# Shaping a minibinder for a response regulator receiver domain

The target is a response regulator receiver domain-containing protein from Methylocapsa palsarum, or possibly one domain of it. The site spans a helix with exposed aromatic side chains, a neighbouring strand and nearby loops.

Target sequence: MTPVSGLCLIVEDDPWIAFDLADYVSFSGYVLAGPFTTCRETLAYLKNQTPTLAIIDIKVLDGSSRLIIEKLTQKGVPFIIYSGYSRKHFTYTEIGSHTEWIQKPASAEKVLSAAERLLIPS

Starting binder, 79 residues: GEFERALRALREAVEANSYLRVIEAMRDLLRIRSGQPEIMMSTEPYAGRPLTPDQRARIEAVLEALDRELEERRRRAAQ

The two are predicted to dock like this:
Amino acid sequence: MTPVSGLCLIVEDDPWIAFDLADYVSFSGYVLAGPFTTCRETLAYLKNQTPTLAIIDIKVLDGSSRLIIEKLTQKGVPFIIYSGYSRKHFTYTEIGSHTEWIQKPASAEKVLSAAERLLIPS
Amino acid sequence: GEFERALRALREAVEANSYLRVIEAMRDLLRIRSGQPEIMMSTEPYAGRPLTPDQRARIEAVLEALDRELEERRRRAAQ
């Protein structure tokens, strides 16, 4: 049985970026959730599932990832916001010690390593 | 085989300038490369969307990388 602790959610609507992230993450031994290209599909997944960690674009095909971020925070799931936008261009109230903003472009290795650091208890 | 067919589908999707078909082909390739057949890569809601020039260039780079992987698979099969 594959441990649930190794389940990585990816939300990304750019097919190149989604492929690159998913390929690296799965090669590193994670079971993938997604990659999803919409908030709707991601929220449906999160209804019944809790990933170990997540890599989330701030905006996808059907809009802002605000509700996804809120749901992950409620579930206590650490996540990386991986965005082509600067953090300064977004006003949001979702605050947690279990998140980090990485501006695109970055290597899949950098993004996953950052997500894994969030798994370490403080 | 299956990898070669999936790679051809990606090329055809790019030639068709179809965002949806690119996503479907990338999903198939990801499932093959990872060995995780249940991987999802959603196509909703933007069926029929064309590729931008930047997206096209990025996918062409992916095709080059996958061509190198195809050569490697053939080399391993020959050993």
């Amino acid at each position: 049985m594959t441990p649930v602790s190794g389940l990585c959610l990816i939300v990304e609507d750019d097919p190149w970026i989604a492929f690159d992230l998913a390929d690296y993450v799965s090669f590193s031994g994670y079971v993938l959730a997604g990659p999803f290209t919409t908030c709707r599909e991601t929220l449906a997944y999160l209804k019944n599932q809790t990933p170990t960690l997540a890599i989330i674009d701030i905006k996808v095909l059907d809009g802002s990832s605000r509700l996804i971020i809120e749901k992950l925070t409620q579930k206590g799931v650490p996540f990386i916001i991986y965005s082509g936008y600067s953090r300064k261009h977004f006003t949001y109230t979702e605050i947690g010690s279990h998140t980090e903003w990485i501006q695109k472009p970055a290597s899949a290795e950098k993004v996953l390593s950052a997500a894994e650091r969030l798994l370490i208890p403080s | 085989g299956e990898f070669e067919r999936a790679l051809r589908a990606l090329r055809e999707a790019v030639e068709a300038n179809s965002y949806l078909r690119v996503i479907e082909a990338m999903r198939d390739l990801l499932r093959i490369r990872s060995g995780q057949p249940e991987i999802m890569m959603s196509t909703e809601p933007y069926a029929g969307r064309p590729l931008t020039p930047d997206q096209r260039a990025r996918i062409e780079a992916v095709l080059e990388a996958l061509d190198r992987e195809l050569e490697e698979r053939r080399r391993r099969a020959a050993q």

The binder begins with its second helix against target Pro15, Trp16, Phe19, Ala22 and Asp23. The loop that follows runs past target Leu32, Gly34, Pro35 and Thr37, and the third helix also meets target Trp16.

Structures and outcomes alike are inferred from computer predictions, not measured. Each round changes the current lead, the best binder so far.

## Round 1: arginine 33 to serine, proline 45 to lysine

Problem: Give a verdict on these changes: tighter, looser or the same predicted binding?

Solution: Much looser, by prediction. In the current lead, Arg33 forms a salt bridge with target Asp23, and Pro45 rests on target Leu61. Serine cannot supply that charge pair, which may matter, but the variant has no reliable placement to inspect.

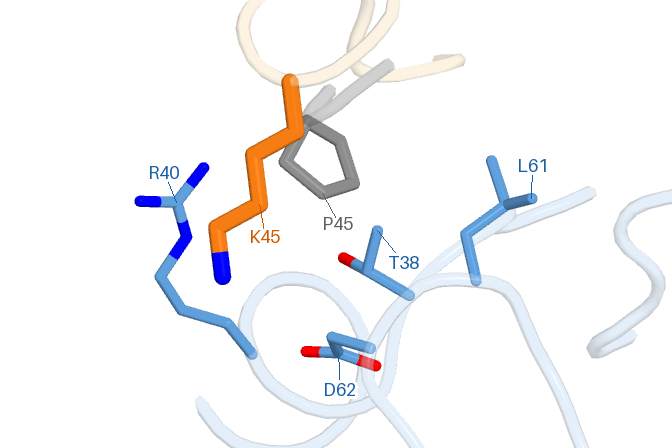
Proline 45 to lysine near target Arg40 and Leu61, with the old side chain gray, the new one orange and target residues blue. These views use one predicted model apiece and draw its polar contacts as dashes; the description keeps to bonds found in a majority of the models.

## Round 2: glutamine 36 to glutamate, valine 62 to isoleucine

Problem: Would this pair be a gain or a loss for modelled binding?

Solution: A predicted loss. The binder's Gln36 hydrogen-bonds to the backbone of target Tyr30 and Leu32, while its Val62 has no stable partner. The new pose is uncertain, but glutamate lacks the amide that lets glutamine donate hydrogen bonds.

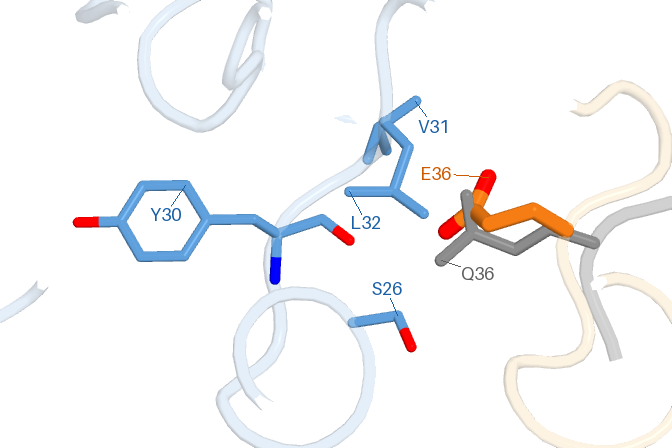
Glutamine 36 to glutamate, overlaid on the earlier pose beside target Tyr30 and Leu32.

## Round 3: glutamine 36 to glutamate, methionine 40 to phenylalanine

Problem: Rate these loop changes: helpful, harmful or neutral?

Solution: Harmful to predicted binding. Binder Met40 shares a backbone hydrogen bond with target Gly34, which phenylalanine could in principle keep. Suspicion falls on the recurring glutamate, though it is not tested alone and the model cannot place this variant.

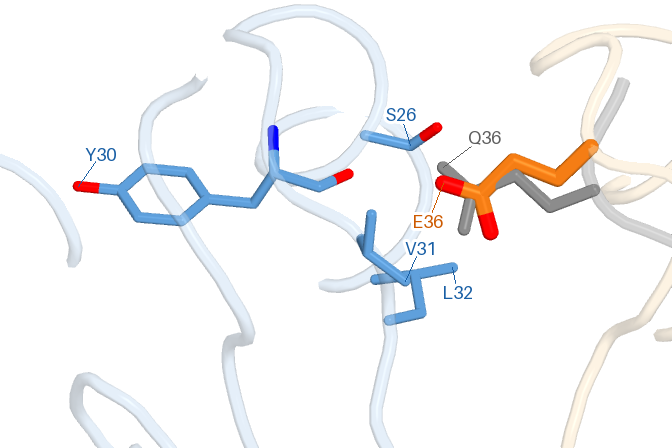
Glutamine 36 to glutamate near target Ser26, Tyr30 and Leu32.

## Round 4: arginine 33 to lysine, glutamine 36 to tyrosine

Problem: Do these changes give better expected affinity than the current lead has?

Solution: No, poorer expected affinity. Lysine keeps a positive charge for target Asp23 but has less reach, and tyrosine replaces the amide that bonds to the target backbone. Either could disturb the polar contacts; no dependable pose tells us which.

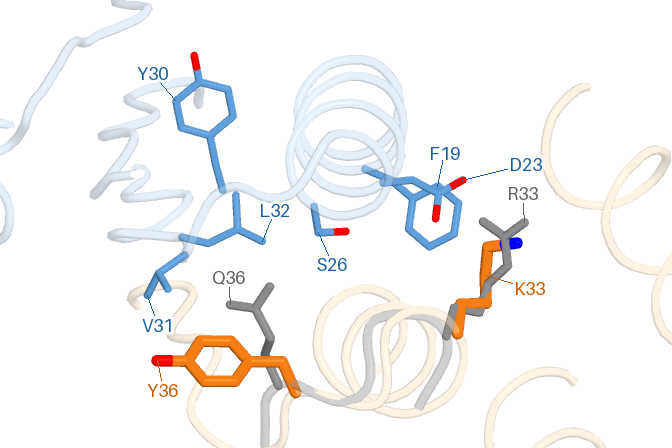
Glutamine 36 to tyrosine and arginine 33 to lysine, with target Asp23, Tyr30 and Leu32.

## Round 5: methionine 26 to serine, leucine 29 to proline, isoleucine 39 to phenylalanine

Problem: Gain, loss or no change from this trio?

Solution: A large predicted loss. Binder Met26 covers target Trp16 and Phe19, and binder Ile39 meets target Leu32. Serine offers little nonpolar surface, and although Leu29 has no lasting target contact, proline there may distort the second helix. The new contacts are unresolved.

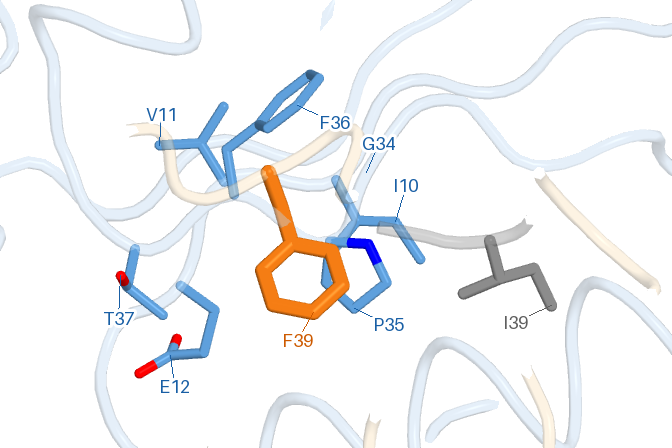
Isoleucine 39 to phenylalanine, superimposed on the earlier pose near target Gly34, Pro35 and Phe36.

## Round 6: glutamine 36 to phenylalanine, serine 42 to aspartate

Problem: What is your verdict: tighter, looser or the same?

Solution: Looser, the model predicts. Binder Ser42 hydrogen-bonds to target Thr37, and aspartate may fit there poorly. Phenylalanine, meanwhile, cannot reproduce glutamine's side-chain hydrogen bonds. Both explanations are tentative, since the variant finds no clear position.

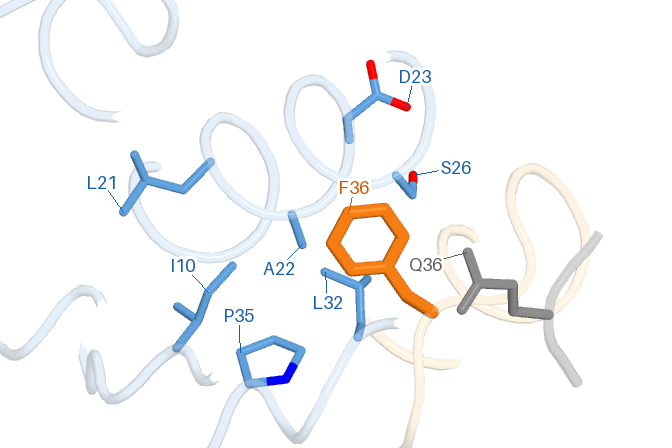
Glutamine 36 to phenylalanine, overlaid on the earlier pose near target Ala22, Ser26 and Leu32.

## Round 7: tyrosine 19 to histidine, leucine 30 to lysine

Problem: Would these second-helix changes be a gain or a loss?

Solution: A large loss in computed binding. Binder Tyr19 leans on target Pro15, and binder Leu30 nestles among target Phe19, Ala22 and Asp23. Burying lysine's charge there is plausibly costly, though no trustworthy pose confirms it.

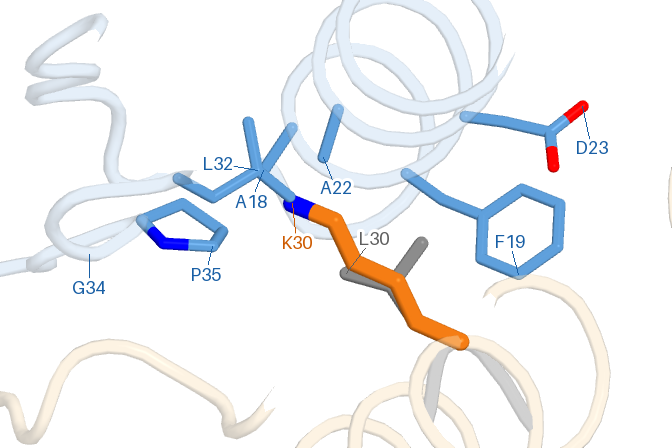
Leucine 30 to lysine, set on the earlier pose among target Phe19, Ala22 and Asp23.

## Round 8: tyrosine 19 to glycine, methionine 41 to arginine

Problem: Does this pair help, hurt or stay neutral?

Solution: It hurts predicted binding. Glycine removes the ring that meets target Pro15, while arginine brings charge where methionine touches target Pro15 and Pro35. Both probably sacrifice nonpolar packing, but the variant's placement is doubtful.

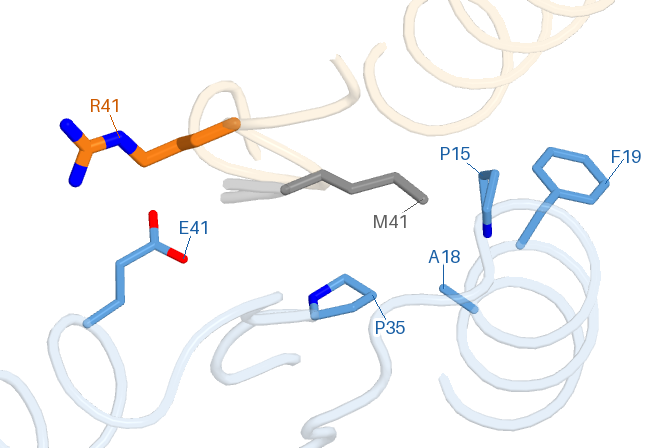
Methionine 41 to arginine near target Pro15, Ala18 and Pro35.

## Round 9: methionine 40 to proline, methionine 41 to phenylalanine

Problem: Do these neighbouring changes give better predicted affinity than the current lead has?

Solution: Yes, far better predicted affinity, and both carry forward. Binder Pro40 trades the backbone hydrogen bond for packing against target Gly34 and Phe36. Binder Phe41 keeps target Pro15 and Pro35 and adds Asp13, Ala18, Phe19 and Thr37. The ring seems to fill a pocket, while proline may stiffen the loop; this round cannot divide the credit.

Elsewhere, binder Ile23 and Arg27 now reach target Phe19. The binder's Tyr19, Gln36 and Ile39 give up contacts with target Pro15, Tyr30 and Leu32, respectively.

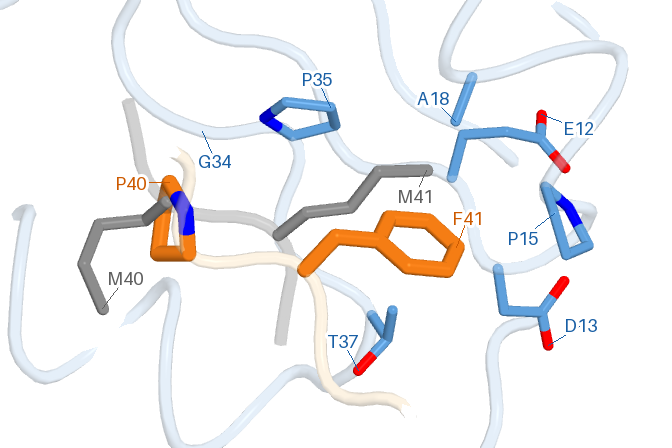
Methionine 41 to phenylalanine and methionine 40 to proline, with target Pro15, Ala18, Gly34 and Pro35.

## Round 10: arginine 27 to asparagine, serine 34 to arginine

Problem: Gain, loss or no change from these helix changes?

Solution: A large modelled loss. Binder Arg27 lies against target Phe19, and binder Ser34 only grazes target Ser26 and Leu32. Asparagine may be too short and arginine too bulky, although the resulting arrangement is unclear.

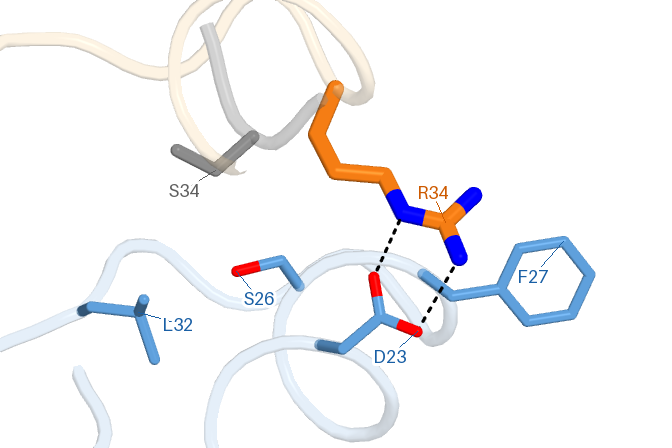
Serine 34 to arginine beside target Ser26, Phe27 and Leu32.

## Round 11: arginine 27 to proline, proline 40 to alanine, phenylalanine 41 to leucine

Problem: Give a verdict on all three: tighter, looser or the same?

Solution: Much looser in the prediction. Proline threatens the binder's helix where it meets target Phe19, and the smaller loop residues offer less surface to target Gly34 through Thr37. Without a credible pose, all three remain suspects.

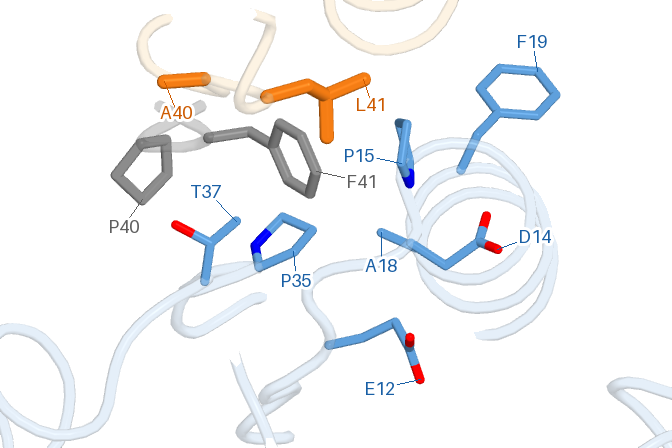
Phenylalanine 41 to leucine and proline 40 to alanine, near target Pro15, Ala18 and Pro35.

## Round 12: tyrosine 19 to glutamine, phenylalanine 41 to methionine, valine 62 to tyrosine

Problem: Would this combination be a gain or a loss?

Solution: A predicted loss. Binder Met41 retains only target Ala18 and Pro35, and binder Gln19 loses a faint touch on target Pro15. The new Tyr62 reaches target Phe19, but binder Ile23 and Arg27 leave it. Pro40 is still in the binder, so the ring at 41 probably matters in its own right.

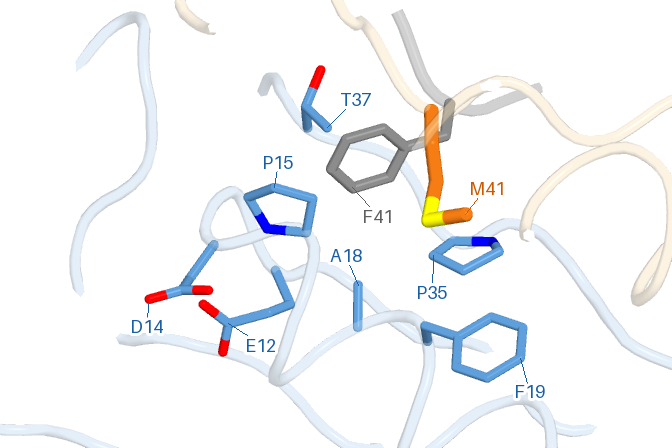
Phenylalanine 41 to methionine among target Pro15, Ala18, Phe19 and Pro35.

## Round 13: phenylalanine 41 to lysine, valine 62 to arginine

Problem: Rate these two added charges: helpful, harmful or neutral?

Solution: Very harmful to computed binding. The binder shifts, its Lys41 holds no steady contact, and its Pro40 leaves target Gly34 and Phe36. Binder Arg62 gains packing on target Phe19 and salt bridges to target Asp20 and Asp23, which apparently cannot replace the loop's grip.

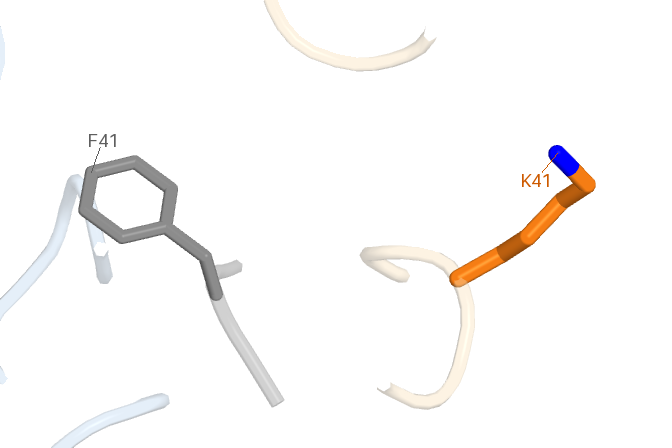
Phenylalanine 41 to lysine, with the earlier binder overlaid on the variant's pose.

## Round 14: glycine 1 to aspartate, isoleucine 23 to valine

Problem: Does this pair improve on the current lead's expected affinity?

Solution: No, expected affinity is about equal, and neither change is kept. Binder position 1 has no stable target contact either way. Valine, one carbon smaller than isoleucine, still reaches target Pro15 and Phe19.

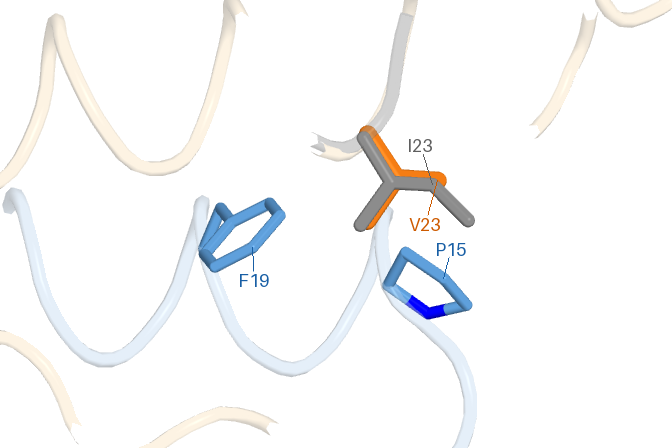
Isoleucine 23 to valine beside target Pro15 and Phe19.

## Round 15: tyrosine 19 to histidine, phenylalanine 41 to lysine

Problem: Gain, loss or no change from replacing these aromatics?

Solution: A large predicted loss. Binder Tyr19 merely brushes target Pro15, whereas binder Phe41 sits between target Pro15, Ala18, Phe19 and Pro35. Lysine's mismatch with that nonpolar pocket is the likelier cause, though the model settles on no pose.

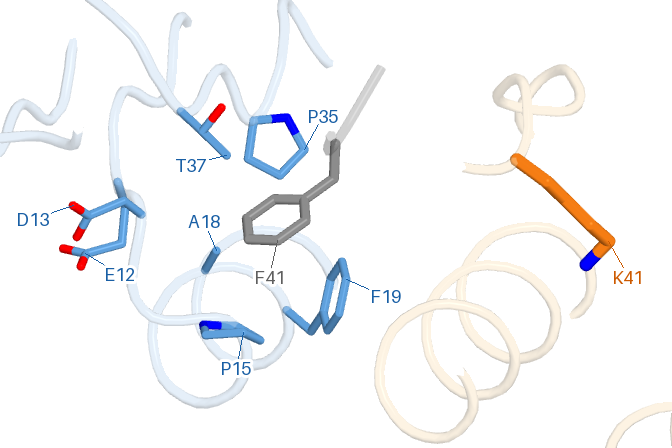
Phenylalanine 41 to lysine, superimposed on the earlier pose near target Pro15, Ala18 and Pro35.

## Round 16: proline 45 to alanine, glutamine 55 to alanine

Problem: Your verdict on two alanines: tighter, looser or the same?

Solution: Tighter, by prediction, and both join the current lead. Binder Ala45 gives up target Leu61, while binder Ala55 lightly touches target Trp16, which glutamine does not steadily reach. Binder Phe41 gains a backbone hydrogen bond with target Pro35, and binder Tyr46 loses its bond to target Asp13. Removing proline may let the loop settle differently, but neither change is isolated.

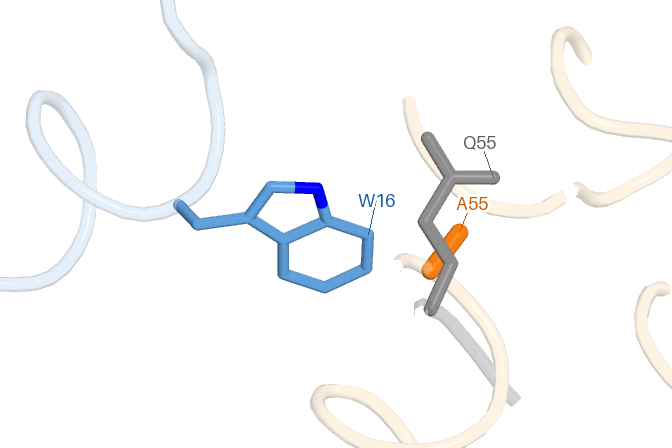
Glutamine 55 to alanine beside target Trp16.

## Round 17: isoleucine 23 to valine, serine 34 to alanine, isoleucine 59 to leucine

Problem: Would these three helix changes be a gain or a loss?

Solution: A predicted gain, and all three are kept. Like their predecessors, Val23 meets target Pro15 and Phe19, Ala34 skims target Ser26 and Leu32, and Leu59 rests on target Trp16. The contacts do not explain the improvement.

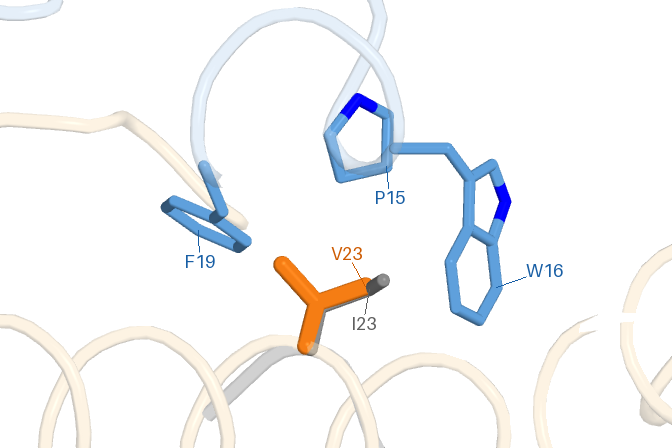
Isoleucine 23 to valine with target Pro15, Trp16 and Phe19.

## Round 18: leucine 30 to methionine, serine 42 to tyrosine, leucine 59 to valine

Problem: Does this set help, hurt or stay neutral?

Solution: It hurts modelled binding badly. Binder Met30 gains target Ala18 but drops target Asp23 and Leu32. Tyr42 adds target Leu61, and Val59 keeps target Trp16. However, binder Val23, Arg27 and Phe41 all lose target Phe19, suggesting that packing around this ring outweighs the additions.

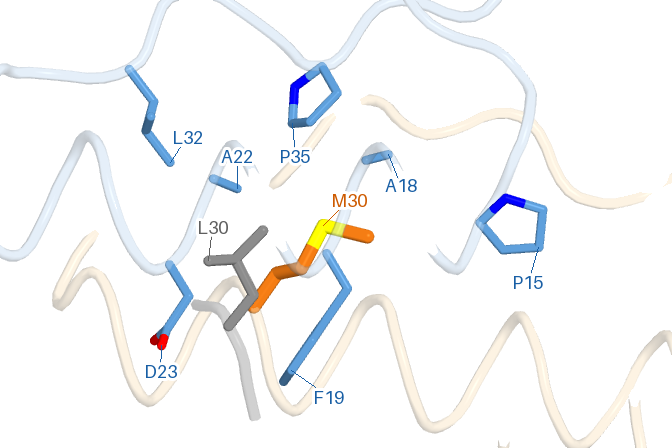
Leucine 30 to methionine among target Ala18, Phe19, Ala22 and Leu32.

## Round 19: glutamine 36 to methionine, phenylalanine 41 to lysine, alanine 55 to leucine

Problem: Do these changes give better predicted affinity than the current lead has?

Solution: No, far poorer predicted affinity. Methionine cannot copy glutamine's hydrogen bond to target Leu32, lysine replaces the pocket-filling ring, and leucine may crowd target Trp16. The pose is unreliable, but every variant carrying Lys41 fares much worse.

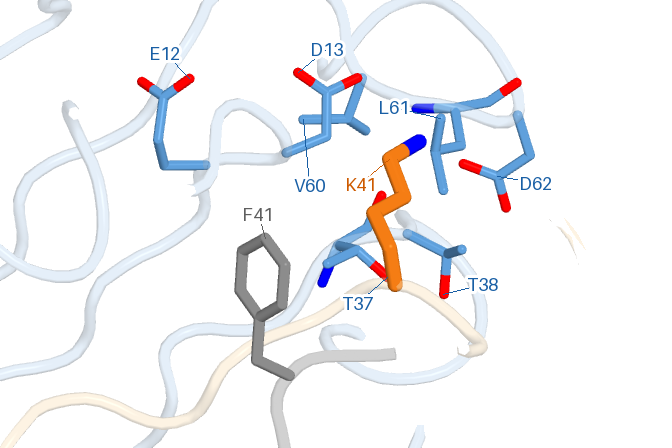
Phenylalanine 41 to lysine, overlaid on the earlier pose near target Glu12, Asp13 and Thr37.

## What this target wants from a binder

The best design comes from round 17 and is predicted to bind far better than the start. It carries Val23, Ala34, Pro40, Phe41, Ala45, Ala55 and Leu59.

Final sequence: GEFERALRALREAVEANSYLRVVEAMRDLLRIRAGQPEIPFSTEAYAGRPLTPDARARLEAVLEALDRELEERRRRAAQ

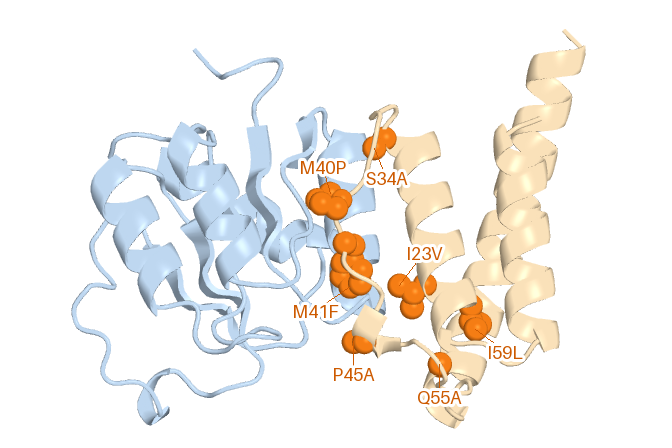
The final complex, with the target pale blue, the binder pale orange and side chains that differ from the start as orange spheres.

The predictions favor phenylalanine at binder position 41, seated among target Pro15, Ala18, Phe19 and Pro35, with proline at 40 against target Gly34 and Phe36. They also favor largely nonpolar cover for the target's exposed rings. Binder Val23, Met26, Arg27 and Leu30 surround target Phe19, while binder Tyr19, Met26, Ala55, Arg58 and Leu59 surround target Trp16. At the edge, they favor keeping binder Arg33 for its salt bridge to target Asp23, and binder Gln36 for its hydrogen bond to the backbone of target Leu32.

They disfavor charge at binder positions 30 and 41, losing the ring at 41, proline within the second helix, and changes that uncover target Phe19. Because every round combines changes, these preferences are inferences, with the most support at position 41.